# Fitting a minibinder to an RNA methyltransferase

An oily side chain gains from being buried, while a polar one gives up water and needs a partner in return. A surface that mixes the two asks a binder to satisfy both at once. This one belongs to a 23S rRNA (pseudouridine1915-N3)-methyltransferase from the DPANN group, possibly a single domain of it. All the structures and binding effects here were predicted by computer, not measured.

The target: MKVRVFCVGRLKEEFYREACAEYVKRLNRVEVIELRDSTPEGEAEEILKRLKDDFLVVLDETGEEKTSEGFAQFIGGRSGGITFVIGGPDGTSDKLKKRANLMMSMSKMTFPHELARLVLLEQVYRAQMINQNRKYHR

The starting 70-residue minibinder: GDDDDDDFDEQVLALASELFADLSNFGEEDLEAFERRVEAIGLPNKTARKVFQELVEHFREQLAAAAASQ

Computed backbone of the complex, before any changes:
């Protein structure tokens, strides 16, 4: 099972880049792809061109929340690839949201896009540890 | 394979994980306790300290906004 994460924009702060990199090296079969910050429509076109048959999850504060166990079941229960999208400061286009298989929220709190990336990577790591029956959170 | 020595990364990840574990019940007392814990640990790495400073400031702002928006 493969996970891809499309992130709009660059991490401006070195500490966010370093923190995210530490998670990436711990993750199995996860690819993080930075897209240039452009228009939401242009970003959607690039994502959809590369999506193939992946299950598309758009992160949005109005989306469905999942518990850590529910998220792990979601990740582990799929036979195909999963693609997550974290939009830039201008959000995601209506076109992308309409094509999403799932609109998901990690929390009712609003996160800046750089912090959202870090949180998502932590959540994916937690899901992998749960699914592998490895201790991470006690 | 297994990483041999990721203590810095594990501390950052563990603190972040604790911070986000129960956001719906996270209040002002929880933030103060978390802030003191980060300060008491004395993280040696500047990157880790800056990340947690940003997290604390962000949550303080969110809690203040929630209190103001009855």
């Amino acid at each position: 099972m493969k996970v891809r994460v499309f992130c709009v924009g660059r991490l401006k702060e070195e500490f966010y880049r370093e923190a995210c990199a530490e998670y990436v090296k711990r993750l199995n079969r996860v690819e993080v792809i930075e897209l240039r910050d452009s228009t939401p429509e242009g970003e959607a076109e690039e994502i959809l061109k590369r999506l193939k048959d992946d299950f598309l999850v758009v992160l949005d504060e109005t989306g469905e929340e999942k518990t850590s166990e529910g998220f792990a079941q979601f990740i582990g229960g799929r036979s195909g690839g999963i693609t997550f999208v974290i939009g830039g400061p201008d959000g995601t286009s209506d076109k992308l949201k309409k094509r999403a298989n799932l609109m998901m929220s990690m929390s009712k709190m609003t996160f800046p896009h750089e912090l959202a990336r870090l949180v998502l990577l932590e959540q994916v790591y937690r899901a992998q540890m749960i699914n592998q029956n490895r201790k991470y959170h006690r | 394979g297994d990483d041999d020595d990721d203590d810095f990364d594990e501390q950052v990840l563990a603190l972040a994980s604790e911070l986000f574990a129960d956001l719906s019940n996270f209040g002002e007392e929880d933030l103060e306790a978390f802030e003191r814990r980060v300060e008491a640990i004395g993280l040696p790495n500047k990157t880790a300290r800056k990340v947690f400073q940003e997290l604390v400031e962000h949550f303080r702002e969110q809690l203040a906004a929630a209190a103001a928006s009855q």

The binder's first helix lay along target Y23, R26 and E122. Its third helix ran past target F15 and L115 to the loop holding M109 and T110. Each variant was made from the best design so far, the incumbent, and compared with it. Mutated positions always belong to the binder.

## 1. Positions 3 and 23

The first variant combined D to A at position 3 with L to Q at position 23. D3, in the first helix, had no stable target contact, while L23, in a loop, rested against target M109. The binder bearing both was predicted to underperform the incumbent, and it could not be placed reliably. Losing an oily contact with methionine is a plausible cause, but neither mutation was tested alone.

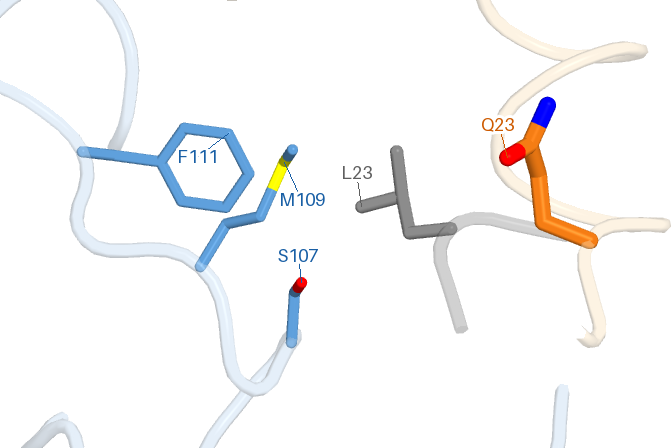
L to Q at position 23 near target S107, M109 and F111, with the variant laid onto the earlier pose (old side chain gray, new one orange, target residues blue). In every panel, a dashed line is a polar contact in that particular model; the text goes by what most predictions agree on, which may be fewer bonds.

## 2. Position 20

Next came F to L at position 20, where the first helix pressed a ring against target F111 and V119. Predicted binding was impaired, and the pose became uncertain. Leucine is also hydrophobic, so the ring's size and flat shape probably mattered.

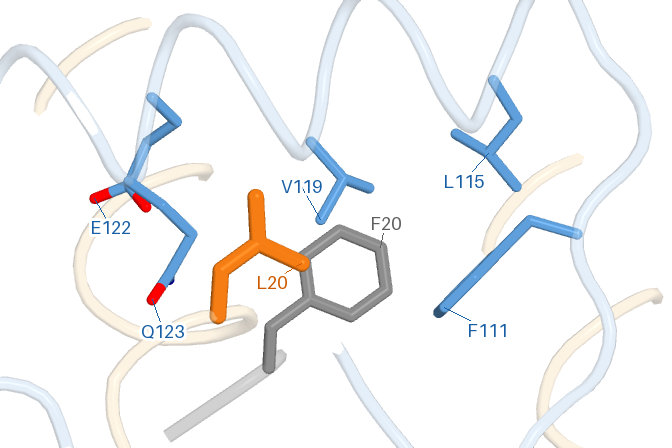
F to L at position 20 among target F111, L115 and V119.

## 3. Position 62

Q62, in the third helix, touched target M109 and hydrogen-bonded to the backbone of T110. Mutating Q to R at position 62 lowered predicted affinity. No dependable pose emerged, though arginine may simply have been too long for that bond.

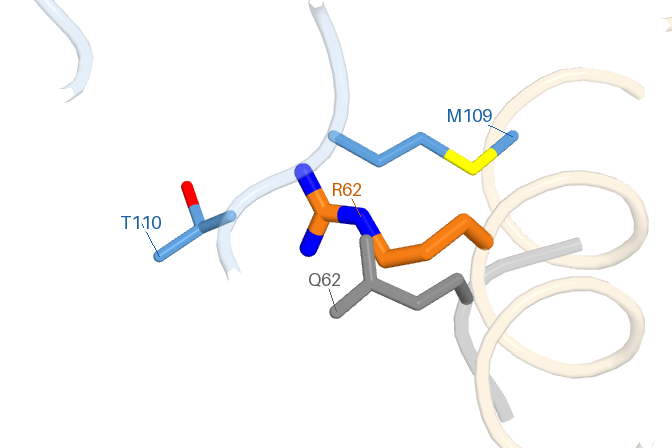
Q to R at position 62 beside target M109 and T110.

## 4. Position 16

A to L at position 16 enlarged a first-helix residue with no lasting target contact. It was a large improvement for predicted binding and made the new incumbent.

The leucine reached target L118 and the pose shifted. Binder V12, L13 and F20 gained contacts with target F15, E22 and L115, respectively, while binder T47 left target F15 and E18. The larger side chain likely filled a hydrophobic gap and helped reseat the helix.

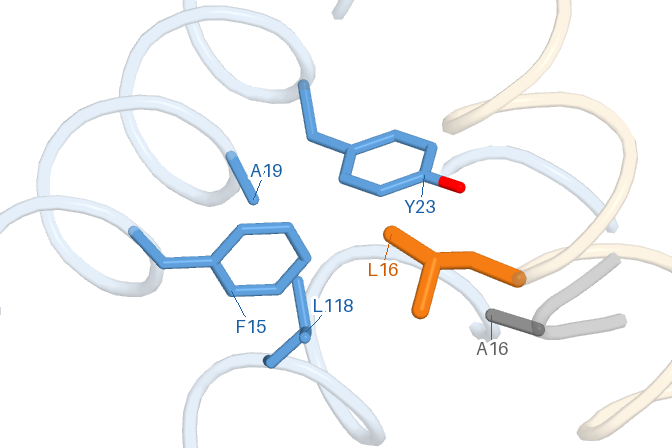
A to L at position 16 among target F15, A19, Y23 and L118.

## 5. Position 62

Q to F at position 62 replaced the glutamine that lay against target M109 and T110 and bonded to the latter's backbone. Computationally, this binder bound unfavorably compared with the incumbent. The ring touched target K108 and M109, but that apparently did not repay the lost hydrogen bond.

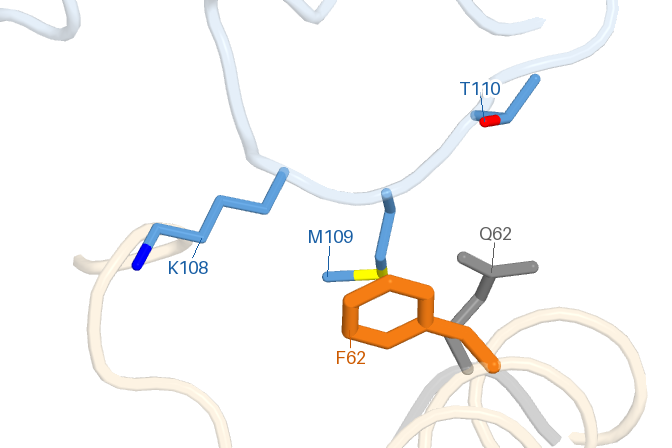
Q to F at position 62 beside target K108, M109 and T110.

## 6. Position 16

L to I at position 16 changed the branching of the side chain touching target L118. The variant was predicted to perform like the incumbent, so leucine stayed. Isoleucine kept that contact and added target F15 and Y23, while binder L23 lost target F111. Hydrophobic bulk seemed to matter more here than exact shape.

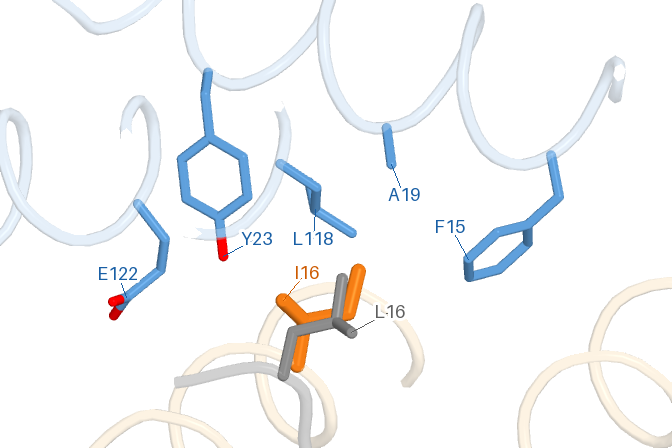
L to I at position 16 among target F15, Y23 and L118.

## 7. Position 20

F20 now nestled among target L115, L118, V119 and E122, its backbone hydrogen-bonded to Q123. Under F to Y at position 20, predicted binding was severely impaired. The complex could not be modelled with confidence. Tyrosine adds only a hydroxyl, suggesting that the pocket lacked room or a polar partner for it.

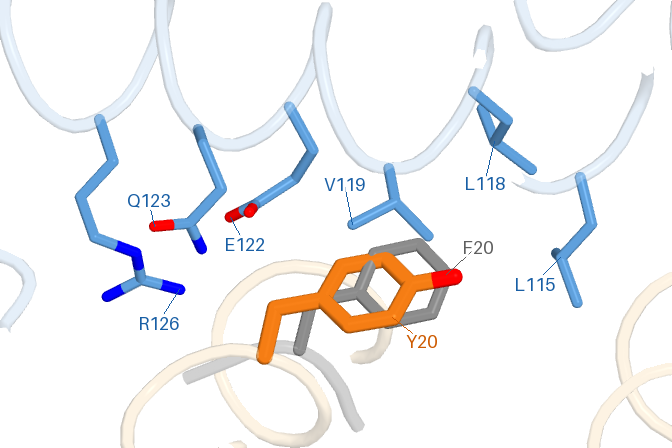
F to Y at position 20 near target L115, L118, V119 and E122.

## 8. Positions 20 and 51

This variant paired F to W at position 20, in that same pocket, with V to I at position 51, where the third helix met target F15. Together they sharply lowered predicted affinity and left the pose unresolved. Tryptophan may have overfilled the pocket, but isoleucine's share of the loss is unknown.

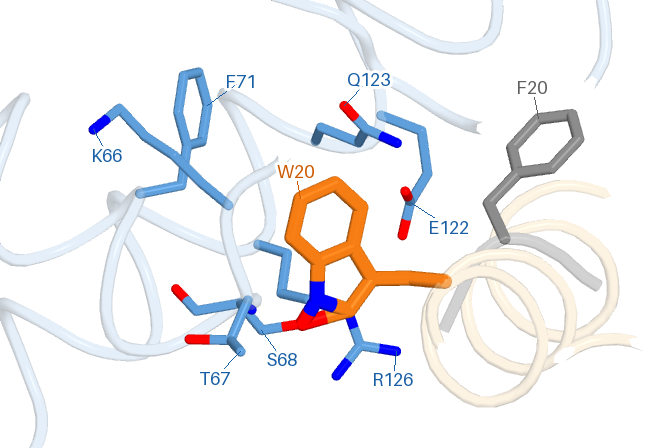
F to W at position 20 near target S68, F71, E122 and Q123.

## 9. Position 66

A66, near the end of the third helix, had no persistent target contact. A to L at position 66 was an improvement for predicted binding and was carried forward. Leucine reached target K108, probably extending the interface by covering the hydrocarbon stem that carries lysine's charge.

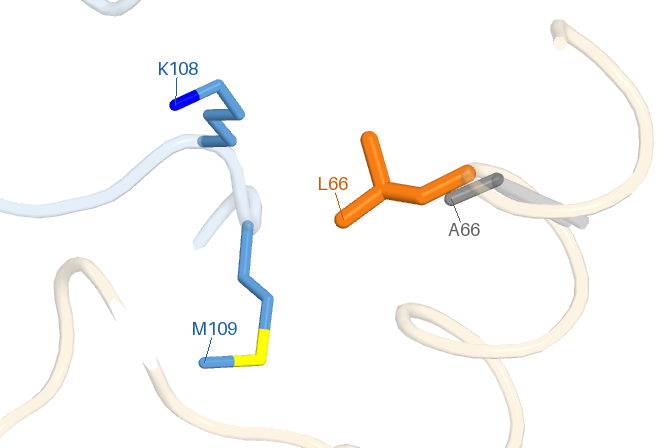
A to L at position 66 beside target K108 and M109.

## 10. Position 20

F to T at position 20 put a small polar residue where the ring had met target L115, L118, V119 and E122. In the model, this binder bound far less favorably than the incumbent.

Threonine hydrogen-bonded to target E122 and kept the backbone bond to Q123, but the hydrophobic contacts vanished, as did binder A21's backbone bond to target S68. A new hydrogen bond was apparently poor compensation for an emptied pocket.

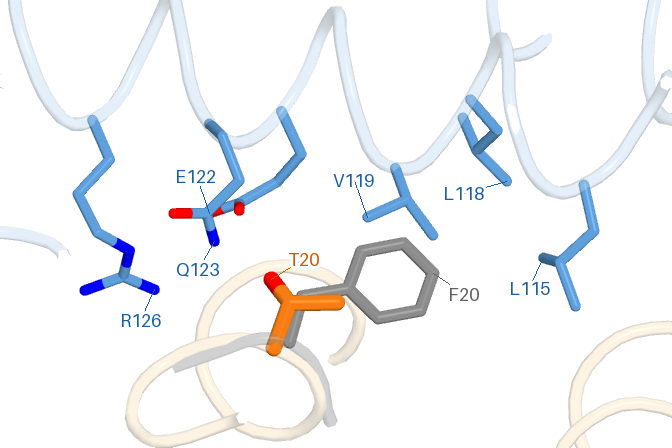
F to T at position 20 near target L118, V119, E122 and Q123.

## 11. Positions 17 and 51

S to A at position 17 came with V to L at position 51. S17, in the first helix, hydrogen-bonded to target E122 and R126, and V51 touched target F15. The binder bearing both was predicted to outperform the incumbent, and it took over.

A17 gave up the side-chain bonds, kept a backbone bond to target R126 and met Y136. L51 spanned target F15 and Y16. Elsewhere, binder L16 gained target Y23 and binder T47 gained E14 and F15, while binder V12 and F20 lost target F15 and L115, respectively. Better packing against aromatic rings may have outweighed the lost bonds, though neither mutation can be credited alone.

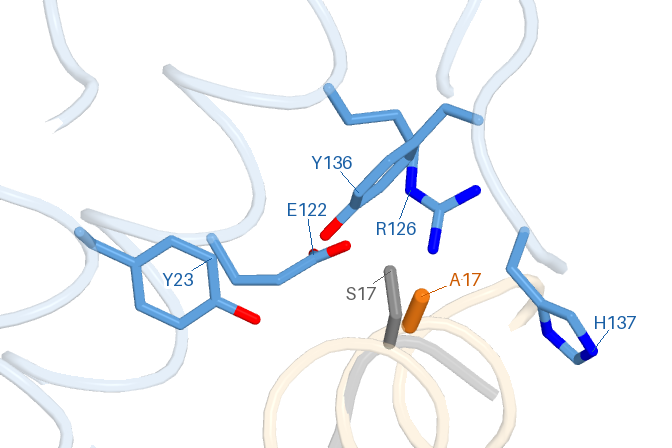
S to A at position 17 near target E122, R126 and Y136.

## 12. Position 24

Loop residue S24 only grazed target E65. Under S to L at position 24, predicted binding was preserved, and the incumbent stayed. Leucine touched target E65, K66, T67 and S107, but covering such polar residues probably offered little reward.

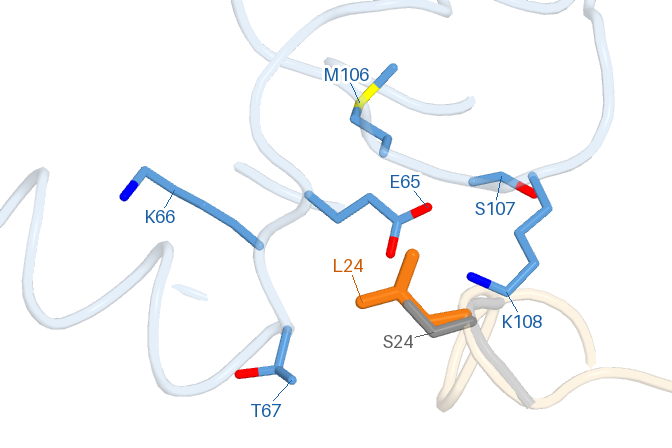
S to L at position 24 near target E65, K66, T67 and S107.

## 13. Position 62

Q to E at position 62 put a charge on the residue that touched target M109 and T110 and bonded to the T110 backbone. Predicted affinity was about unchanged, and glutamine was retained. Glutamate kept all those interactions, suggesting that reach and an oxygen able to accept a hydrogen bond were what counted.

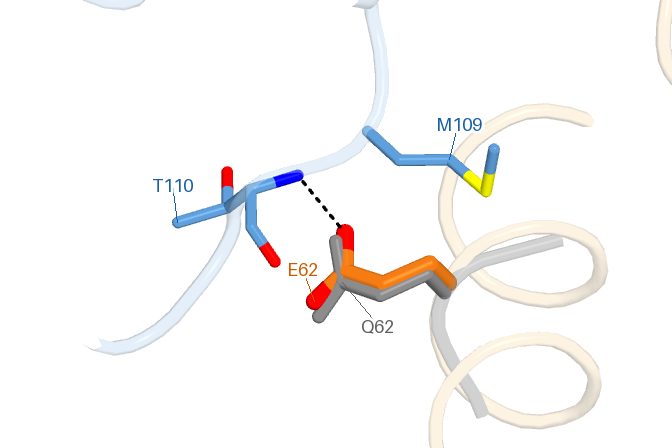
Q to E at position 62 beside target M109 and T110.

## 14. Position 6

D6, in the first helix, had begun in a salt bridge with target R26 but no longer held any stable contact. D to G at position 6 was neutral for predicted binding and was not kept. Glycine made no lasting contact either, so the position seemed to contribute little by then.

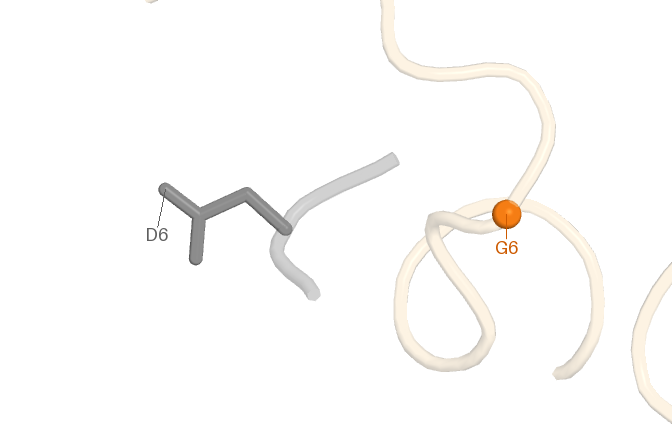
D to G at position 6, with the old binder laid onto the new pose and no target residue close enough to draw.

## 15. Positions 10 and 62

E to W at position 10 accompanied Q to T at position 62. E10, in the first helix, formed a salt bridge with target R26, and Q62 held the target's T110 backbone. Computationally, this binder compared very unfavorably with the incumbent.

The pose shifted. W10 lay against target R26, Y125 and Y136, T62 touched only M109, and binder L66 lost M109. Both polar links were gone, and either loss could have driven the decline.

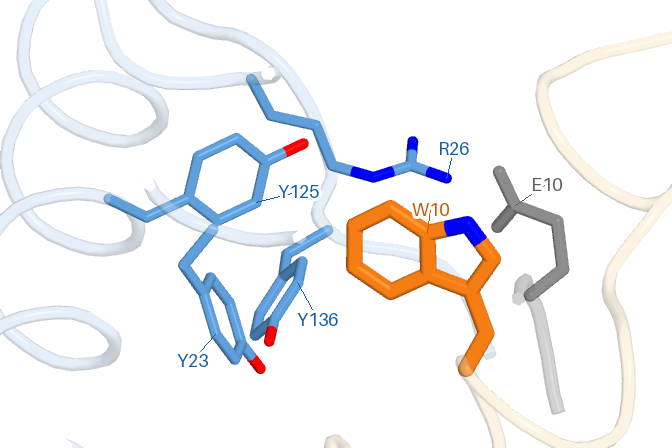
E to W at position 10 near target R26, Y125 and Y136.

## 16. Position 26

F to P at position 26 altered a loop residue that just brushed target M109. The variant was predicted to perform like the incumbent and was not adopted. Proline settled against target M109, binder L23 gained a backbone bond to target S107, and binder D7 bridged to target K25 while nearing the like-charged E22. Binder L16 and L66 lost target L118 and M109, so gains and losses may have cancelled.

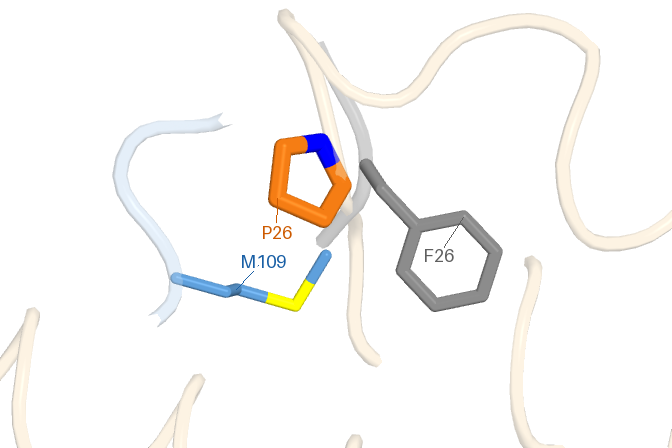
F to P at position 26 beside target M109.

## What this target wants

The best design was variant 11, carrying A to L at positions 16 and 66, S to A at position 17 and V to L at position 51. It was predicted to bind far better than the start, with a confidently modelled interface.

Its sequence: GDDDDDDFDEQVLALLAELFADLSNFGEEDLEAFERRVEAIGLPNKTARKLFQELVEHFREQLAALAASQ

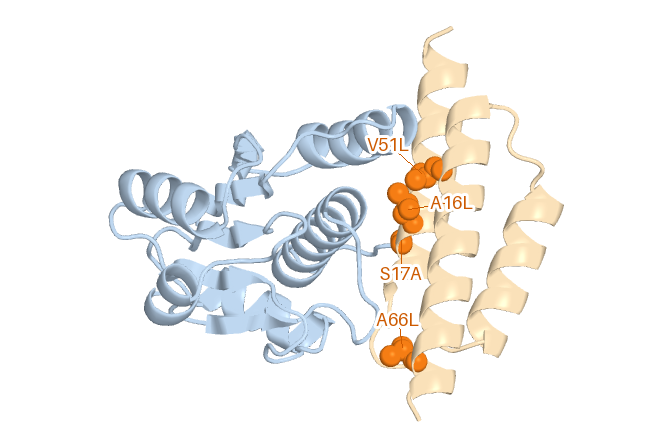
The final complex, with the target pale blue, the binder pale orange and side chains that differ from the start as orange spheres.

The predictions favored a hydrophobic center: phenylalanine at binder position 20, against target L118 and V119, and leucine or isoleucine at 16, against target Y23 and L118. They also favored leucine at 66, beside target K108 and M109, and the pairing of A17 with L51, which met the target's aromatic rings.

At position 62, they favored glutamine or glutamate, bonded to the target's T110 backbone. Binder L23 and the salt bridge from binder E10 to target R26 seem worth keeping, though each was changed only alongside another mutation.

They argued against smaller or hydroxyl-bearing residues at 20, probably tryptophan too, and arginine or phenylalanine at 62. Added contact alone was no guarantee: leucine against the polar patch beside position 24 brought no predicted gain.